# Side-chain requirements of a minibinder against a Burkholderiales DUF4325 protein

This site on the DUF4325 domain-containing protein from Burkholderiales poses a mixed chemical problem. Nonpolar side chains lie among exposed backbone groups, serines, histidines and charged residues, so a binder must cover the former without leaving buried polar groups unpaired.

Target sequence: MTSLFRVAVPERFKLATRPNGVEARNFVLQTLKDYDSIELDFMGAHLSPSFADECVGILCQILGWEAFKTRIRLANVSDDSKSLIRHVVGRRRAQLDATPASH

Starting minibinder, 77 residues: MIEYELDEFDLDYLQYKIDRAKKKNKLSPKSLKLIKKYEELKKLFKGGDFDEANNLFNKVYIPFIKVFSKEEEEDEV

Predicted complex (target, then binder):
């Protein structure tokens, strides 16, 4: 049986600033120690770019794409924030591909 | 003591949206006005006026993404 934890993100965290993104990401990582997957319900709220990058973009970097796809569910994301999340995830994935930049 | 810690990525994302709109030649009068606000924001941030930069960002972010997201919907091939 696959365990799923659901969290209403705006009820627990501010959706702006990088430090608040770190707090939300740490909560997700701790939750994944006890659950197979987590659903992040954004309740239609807007995310700032730095929050989204830290909470979702770097989360993808930490988990890796396969685990991110399997273990992270996003719910009730506004259209504006969907574009932002796609951007930060894509940007962080591209950084992994470009790790040996020079030197 | 912790306030809005606007960082470079918040500006980088706005710049990304502007660059996409320019590439598609989709700049409206509203977009041009918001680009001027972005340039003011960037100047405040680089000048170390972080309280003013945070205040301006909070005023313009949602109007900005609404305008530029509407133009982004035309990304469908």
């Amino acid at each position: 049986m696959t365990s799923l934890f659901r969290v209403a993100v705006p009820e627990r965290f501010k959706l702006a600033t990088r430090p608040n993104g770190v707090e939300a990401r740490n909560f997700v990582l701790q939750t994944l120690k006890d659950y197979d997957s987590i659903e992040l319900d954004f309740m239609g709220a807007h995310l700032s770019p730095s929050f989204a990058d830290e909470c979702v973009g770097i989360l993808c970097q930490i988990l890796g794409w396969e685990a991110f796809k399997t273990r992270i569910r996003l719910a009730n994301v506004s259209d504006d924030s969907k574009s932002l999340i796609r951007h930060v995830v894509g940007r962080r994935r591209a950084q992994l591909d470009a790790t040996p930049a020079s030197h | 003591m912790i306030e809005y810690e606007l960082d470079e990525f918040d500006l980088d994302y706005l710049q990304y949206k502007i660059d996409r709109a320019k590439k598609k030649n989709k700049l409206s009068p509203k977009s041009l006005k918001l680009i001027k606000k972005y340039e003011e924001l960037k100047k405040l941030f680089k000048g170390g006026d972080f309280d003013e930069a945070n205040n301006l960002f909070n005023k313009v972010y949602i109007p900005f993404i609404k305008v530029f997201s509407k133009e982004e919907e035309e990304d469908e091939v």

All structures and binding outcomes here are computed, and none has been tested experimentally. Initially, binder helix 1 lies against target Pro49, Ser50 and the helix bearing Leu84 and His87, while binder helix 3 meets target His46 through Pro49 and Asp80. Each mutant is made from, and compared with, the best binder so far, called the reference.

## 1. Glu5Gln

Binder loop residue Glu5 only grazes target Thr17 and Pro19. With Glu5Gln, the binder is predicted to bind about as well as before. Gln5 rests against target Thr17, apparently to little benefit, and the reference stands.

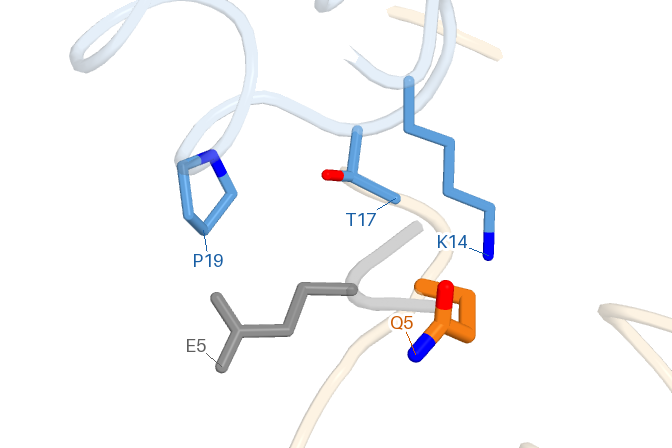
Glu5Gln, with the old side chain gray, the new one orange, and target Lys14, Thr17 and Pro19 blue. In every panel, a dashed line is a polar contact in that particular model; the text goes by what most predictions agree on, which may be fewer bonds.

## 2. Asp10Glu/Tyr16Phe/Phe57Ser

In binder helix 1, Asp10 hydrogen-bonds to the backbone and side chain of target Ser50, and Tyr16 lies against target His87. Phe57, in helix 3, brushes target Pro49. These substitutions greatly reduce predicted affinity. No reliable complex is modelled, and the loss cannot be apportioned among the mutations.

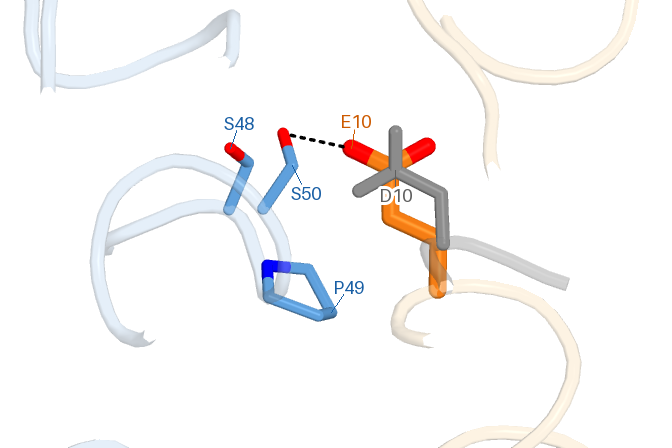
Asp10Glu beside target Ser48, Pro49 and Ser50.

## 3. Met1Ser/Ser31Ala

Neither the binder's N-terminal Met1 nor Ser31 in helix 2 touches the target consistently. The predicted consequence for complex formation is a gain, and this mutant becomes the reference. The new residues also lack lasting contacts, so the interface does not explain the result.

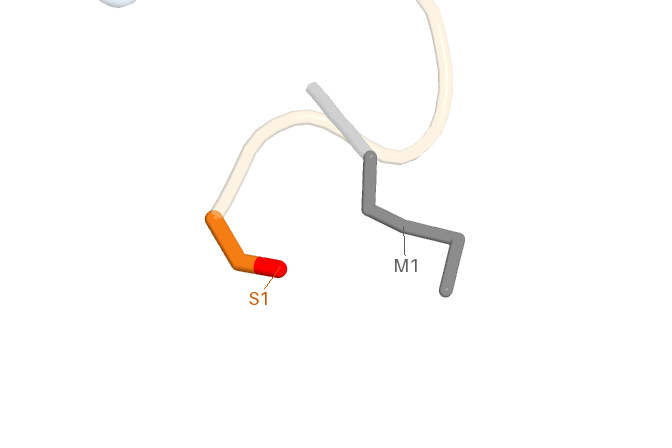
Met1Ser, with the old binder laid onto the new pose and no target residue close enough to draw.

## 4. Tyr16Leu

Binder Tyr16 sits against target His87. Tyr16Leu gives a worse predicted binder. Leucine scarcely reaches the histidine, although binder Asp10 and Phe57 gain contacts with target Pro49 and Ser48, respectively. A flat aromatic ring probably covers the imidazole better than a shorter, branched chain.

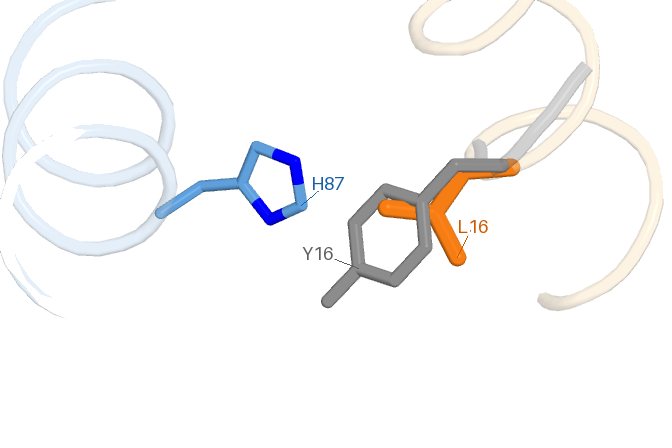
Tyr16Leu beside target His87.

## 5. Tyr61Trp

Tyr61, in binder helix 3, hydrogen-bonds to the target Leu47 backbone and contacts target Leu47, Ser48 and Pro49. With Tyr61Trp, the binder ends up far worse in predicted binding. The indole lies against target Ala16 and His46 through Ser48, giving up the hydrogen bond and the proline contact. The larger ring probably cannot place its donor where the hydroxyl sat.

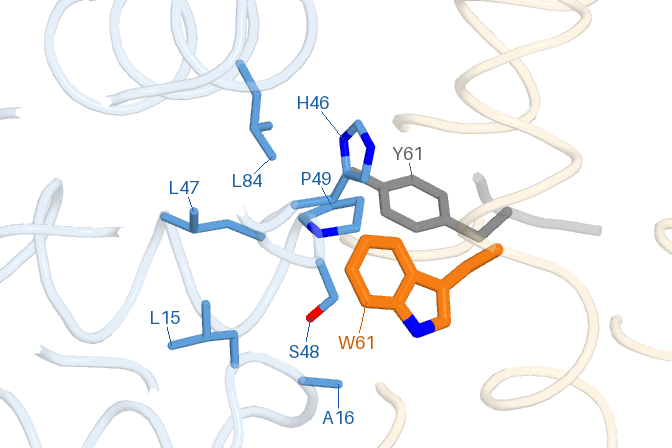
Tyr61Trp among target Ala16, His46, Leu47, Ser48 and Pro49.

## 6. Glu5Arg/Ile62Met

Binder Glu5 lightly touches target Thr17, and Ile62 in helix 3 leans on target His46. The paired substitutions sharply reduce computed affinity. No dependable bound structure emerges. A positive charge near target Arg18 or the loss of isoleucine's branched shape could be responsible.

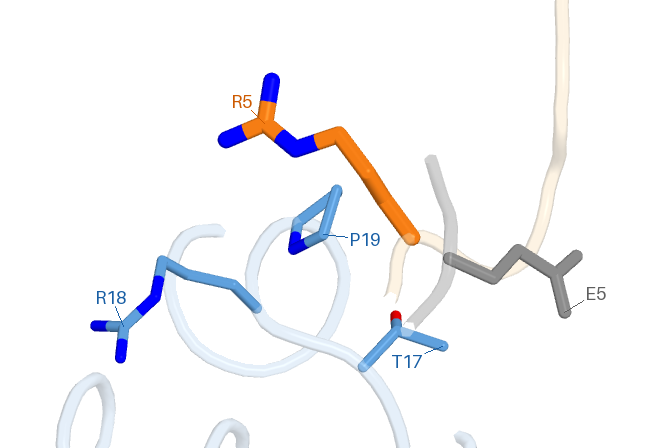
Glu5Arg near target Thr17, Arg18 and Pro19.

## 7. Tyr61Thr/Ile65Gln

Binder Tyr61 bonds to the target Leu47 backbone, while Ile65, a helical turn away, contacts target His46 and Asp80. For complex formation, the expected result is a large loss. The binder cannot be placed with confidence, plausibly because threonine is too short to replace tyrosine and glutamine makes a packing position polar.

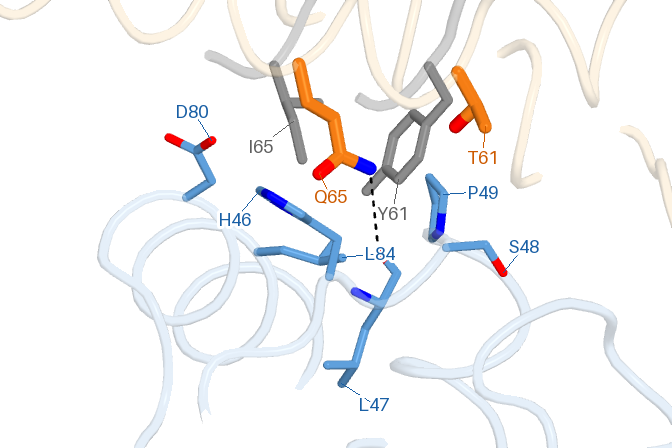
Tyr61Thr/Ile65Gln with target His46 through Pro49, Asp80 and Leu84.

## 8. Tyr61His

Binder Tyr61, which spans target Leu47 through Pro49, now changes alone to histidine. The prediction is a far worse binder, with no well-defined docking geometry. Histidine is aromatic and can donate a hydrogen bond, but it is shorter. Together with the tryptophan result, this suggests that tyrosine's particular reach and shape matter.

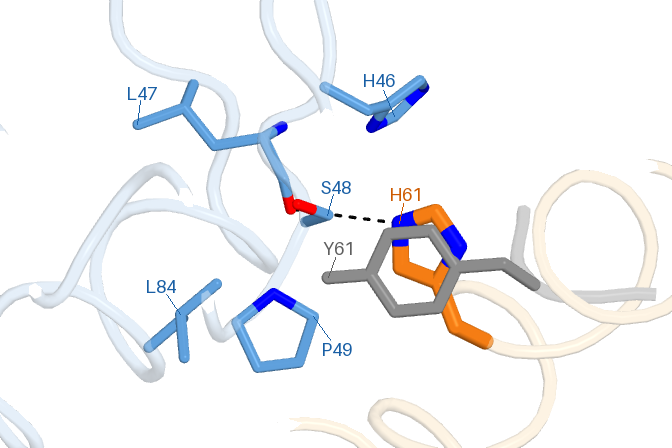
Tyr61His with target His46 through Pro49 and Leu84.

## 9. Tyr13Trp/Ile62Thr

Tyr13, in binder helix 1, nestles among target Pro49, Leu84 and His87 and hydrogen-bonds to the Leu84 backbone. Binder Ile62 contacts target His46. As for Tyr13Trp/Ile62Thr, modelled binding ends up far worse. No trustworthy complex results; crowding by the indole and weaker packing by threonine are both possible causes.

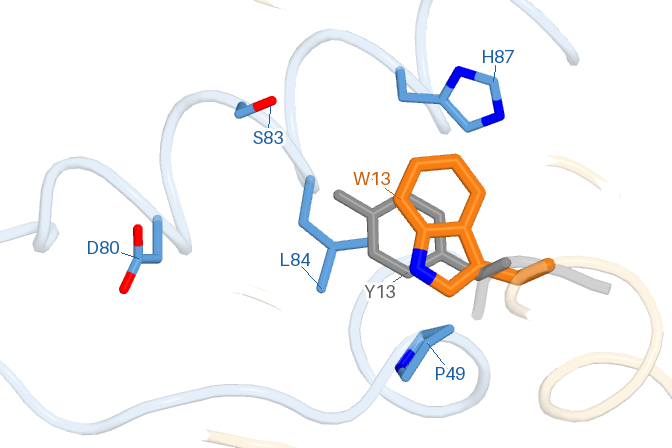
Tyr13Trp among target Pro49, Leu84 and His87.

## 10. Asp10Glu

Binder Asp10 hydrogen-bonds to target Ser50. On its own, the Asp10Glu substitution greatly reduces predicted affinity. Yet glutamate keeps those bonds and touches target Pro49. Binder Tyr4, Asp12 and Lys17 also gain interactions with target Ser48, Arg91 and Ser83, respectively. These contacts do not explain the loss, though a longer charged chain may be costly to accommodate.

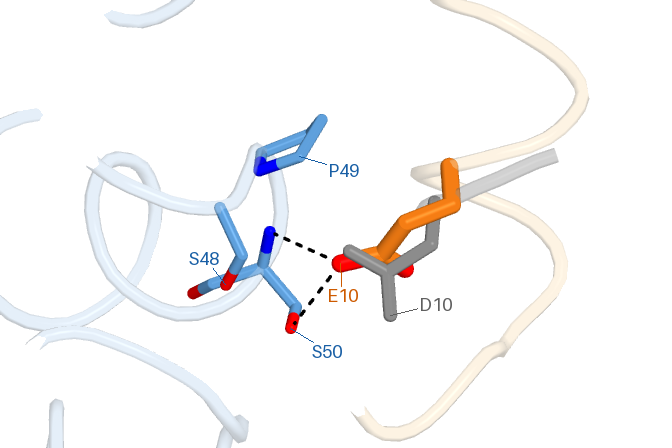
Asp10Glu with target Ser48, Pro49 and Ser50.

## 11. Asp10Thr

The same binder aspartate, bonded to target Ser50, becomes a neutral, β-branched threonine. The computed effect on complex formation is a gain, making this the reference. Thr10 packs against target Pro49, and binder Asp7 trades its salt bridge with target Arg18 for a hydrogen bond to target Ser50. Binder Ile2 and Tyr4 gain contacts with target Leu15 and Ser48, respectively, while binder Ile65 leaves target His46. Threonine probably costs less to desolvate beside the proline than a carboxylate does.

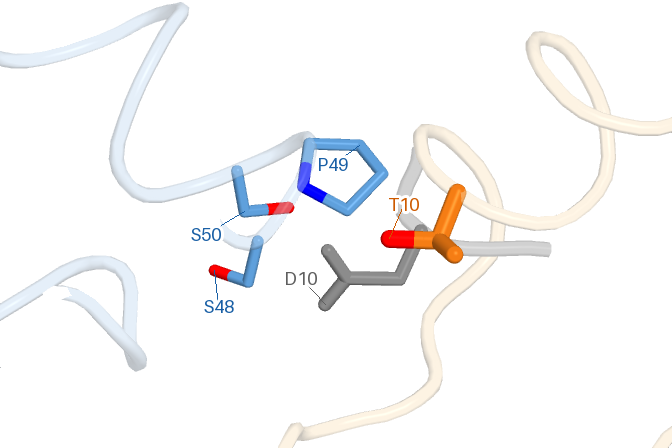
Asp10Thr beside target Ser48, Pro49 and Ser50.

## 12. Thr10Ser/Val60Ile

Binder Thr10 rests on target Pro49, whereas Val60 in helix 3 has no persistent target partner. Thr10Ser/Val60Ile yields a much worse predicted binder. Serine retains the proline contact and bonds to target Ser50, while binder Ile2 loses target Leu15. Threonine's missing methyl group may matter, or isoleucine may disturb the binder's own packing.

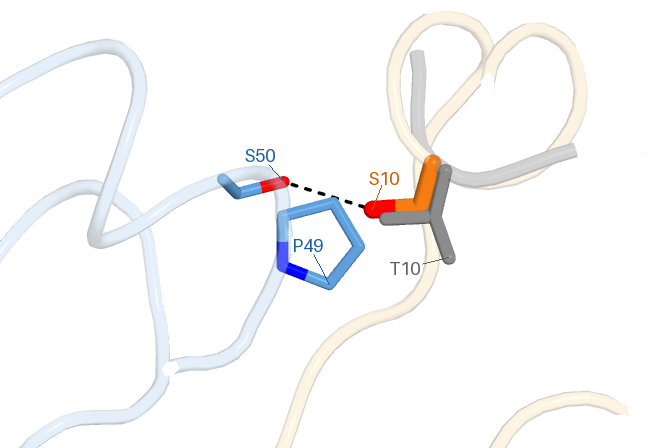
Thr10Ser beside target Pro49 and Ser50.

## 13. Tyr4Leu/Phe9Leu/Ile62Leu

Binder loop residue Tyr4 contacts target Ala16 and Ser48, and binder Ile62 meets target His46. Phe9, in binder helix 1, sits among target Pro49, Ser50, Asp53, Val88 and Arg91. With leucine at all three positions, the binder is expected to bind far worse. Leu9 keeps most partners, but Leu4 and Leu62 only skim theirs, and binder Tyr61 loses its bond to target Leu47. Packing seems to loosen broadly, with no single mutation identifiable as the cause.

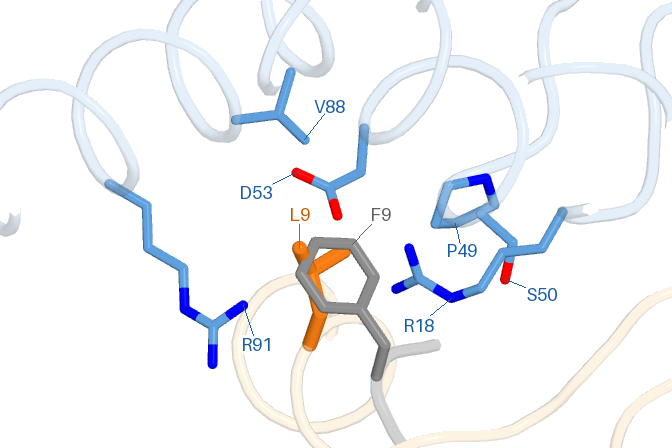
Phe9Leu among target Pro49, Ser50, Asp53, Val88 and Arg91.

## 14. Lys17Ala/Ile62Ala/Glu76Phe

In the binder, Lys17 of helix 1 hydrogen-bonds to target Ser83, Ile62 touches target His46, and Glu76 in the tail forms a salt bridge with target Arg86. These substitutions strongly reduce modelled affinity. The bound arrangement is uncertain, perhaps because polar and packing interactions are removed together.

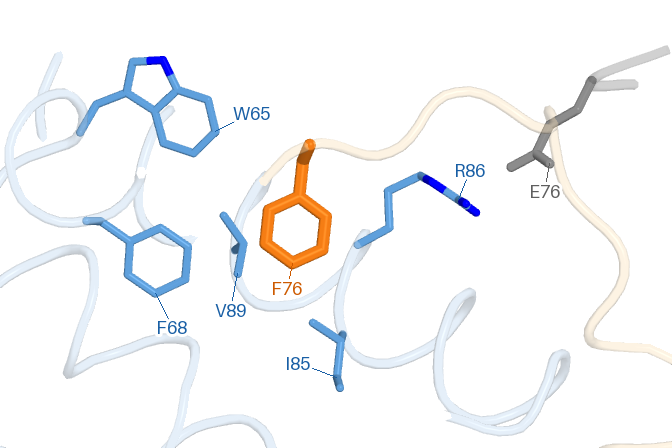
Glu76Phe, with the mutant laid onto the earlier design's pose, near target Trp65, Phe68, Ile85, Arg86 and Val89.

## 15. Ser69Asn

Ser69, in binder helix 3, abuts target Asp80. The predicted consequence of Ser69Asn is a large loss in complex formation. Asparagine hydrogen-bonds to that aspartate and binder Lys66 forms a salt bridge with it, but binder Ile2 and Glu76 lose target Leu15 and Arg86, respectively. The larger side chain may shift the binder unfavorably.

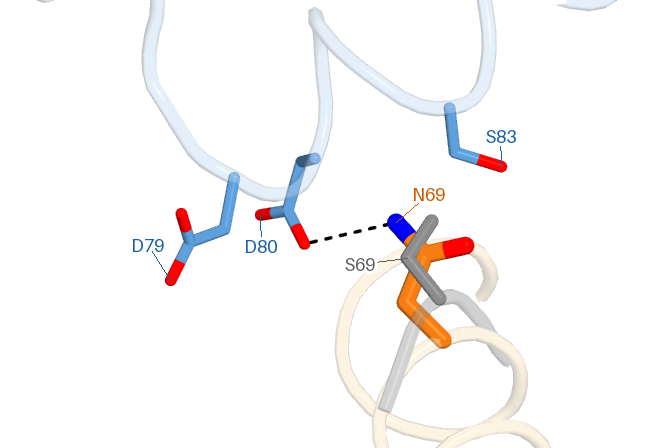
Ser69Asn near target Asp79, Asp80 and Ser83.

## 16. Ile2Asn/Tyr4Phe/Glu76Asn

In the binder's terminal loops, Ile2 contacts target Leu15 and Ala16, Tyr4 contacts target Ala16 and Ser48, and Glu76 pairs with target Arg86. The result is a better predicted binder and a new reference. Neither asparagine holds a target contact, while Phe4 settles against target His46, Leu47 and Ser48. Losing the hydroxyl may let the ring fit this loop better, although no mutant isolates that effect.

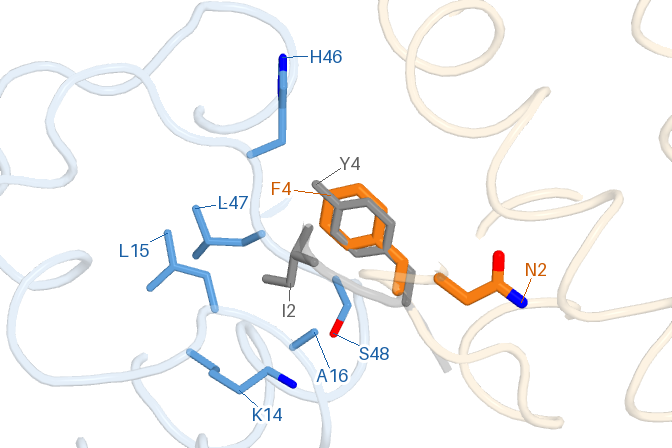
Ile2Asn/Tyr4Phe with target Lys14 through Ala16 and His46 through Ser48.

## The best design and what the predictions favor

Mutant 16 is the best overall, carrying Met1Ser/Ile2Asn/Tyr4Phe/Asp10Thr/Ser31Ala/Glu76Asn. Its interface is modelled with confidence, and it is predicted to bind far better than the starting design.

Final sequence: SNEFELDEFTLDYLQYKIDRAKKKNKLSPKALKLIKKYEELKKLFKGGDFDEANNLFNKVYIPFIKVFSKEEEEDNV

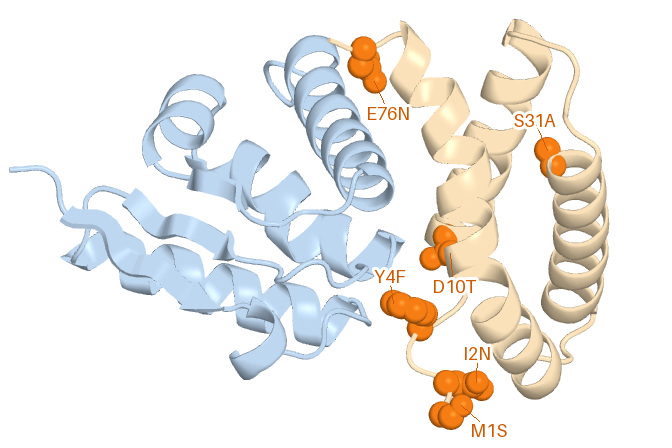
The final complex, with the target pale blue, the binder pale orange, and side chains that differ from the start as orange spheres.

The predictions favor aromatic side chains around target Pro49 and its neighbors. Single mutations give the clearest guidance for the binder: tyrosine at 61 to reach the target Leu47 backbone, compact neutral threonine at 10 against target Pro49, tyrosine over leucine at 16 beside target His87, and serine over asparagine at 69 beside target Asp80.

Support for other binder positions comes only from contacts and combined mutations. Phe4 covers target His46 through Ser48, Phe9 and Tyr13 bridge target Pro49 and the helix bearing His87, and Ile62 and Ile65 offer branched nonpolar surfaces to target His46. Hydrogen bonds complete the interface, from binder Glu5 to target Thr17 and Ser48, binder Asp7 to target Ser50, and binder Lys17 and Glu72 to target Ser83.

The predictions disfavor resizing the ring at binder position 61, placing glutamate at 10, or replacing several packing residues at once. They also caution against pursuing hydrogen bonds and salt bridges at the expense of fit, since several mutants gain them while losing predicted affinity.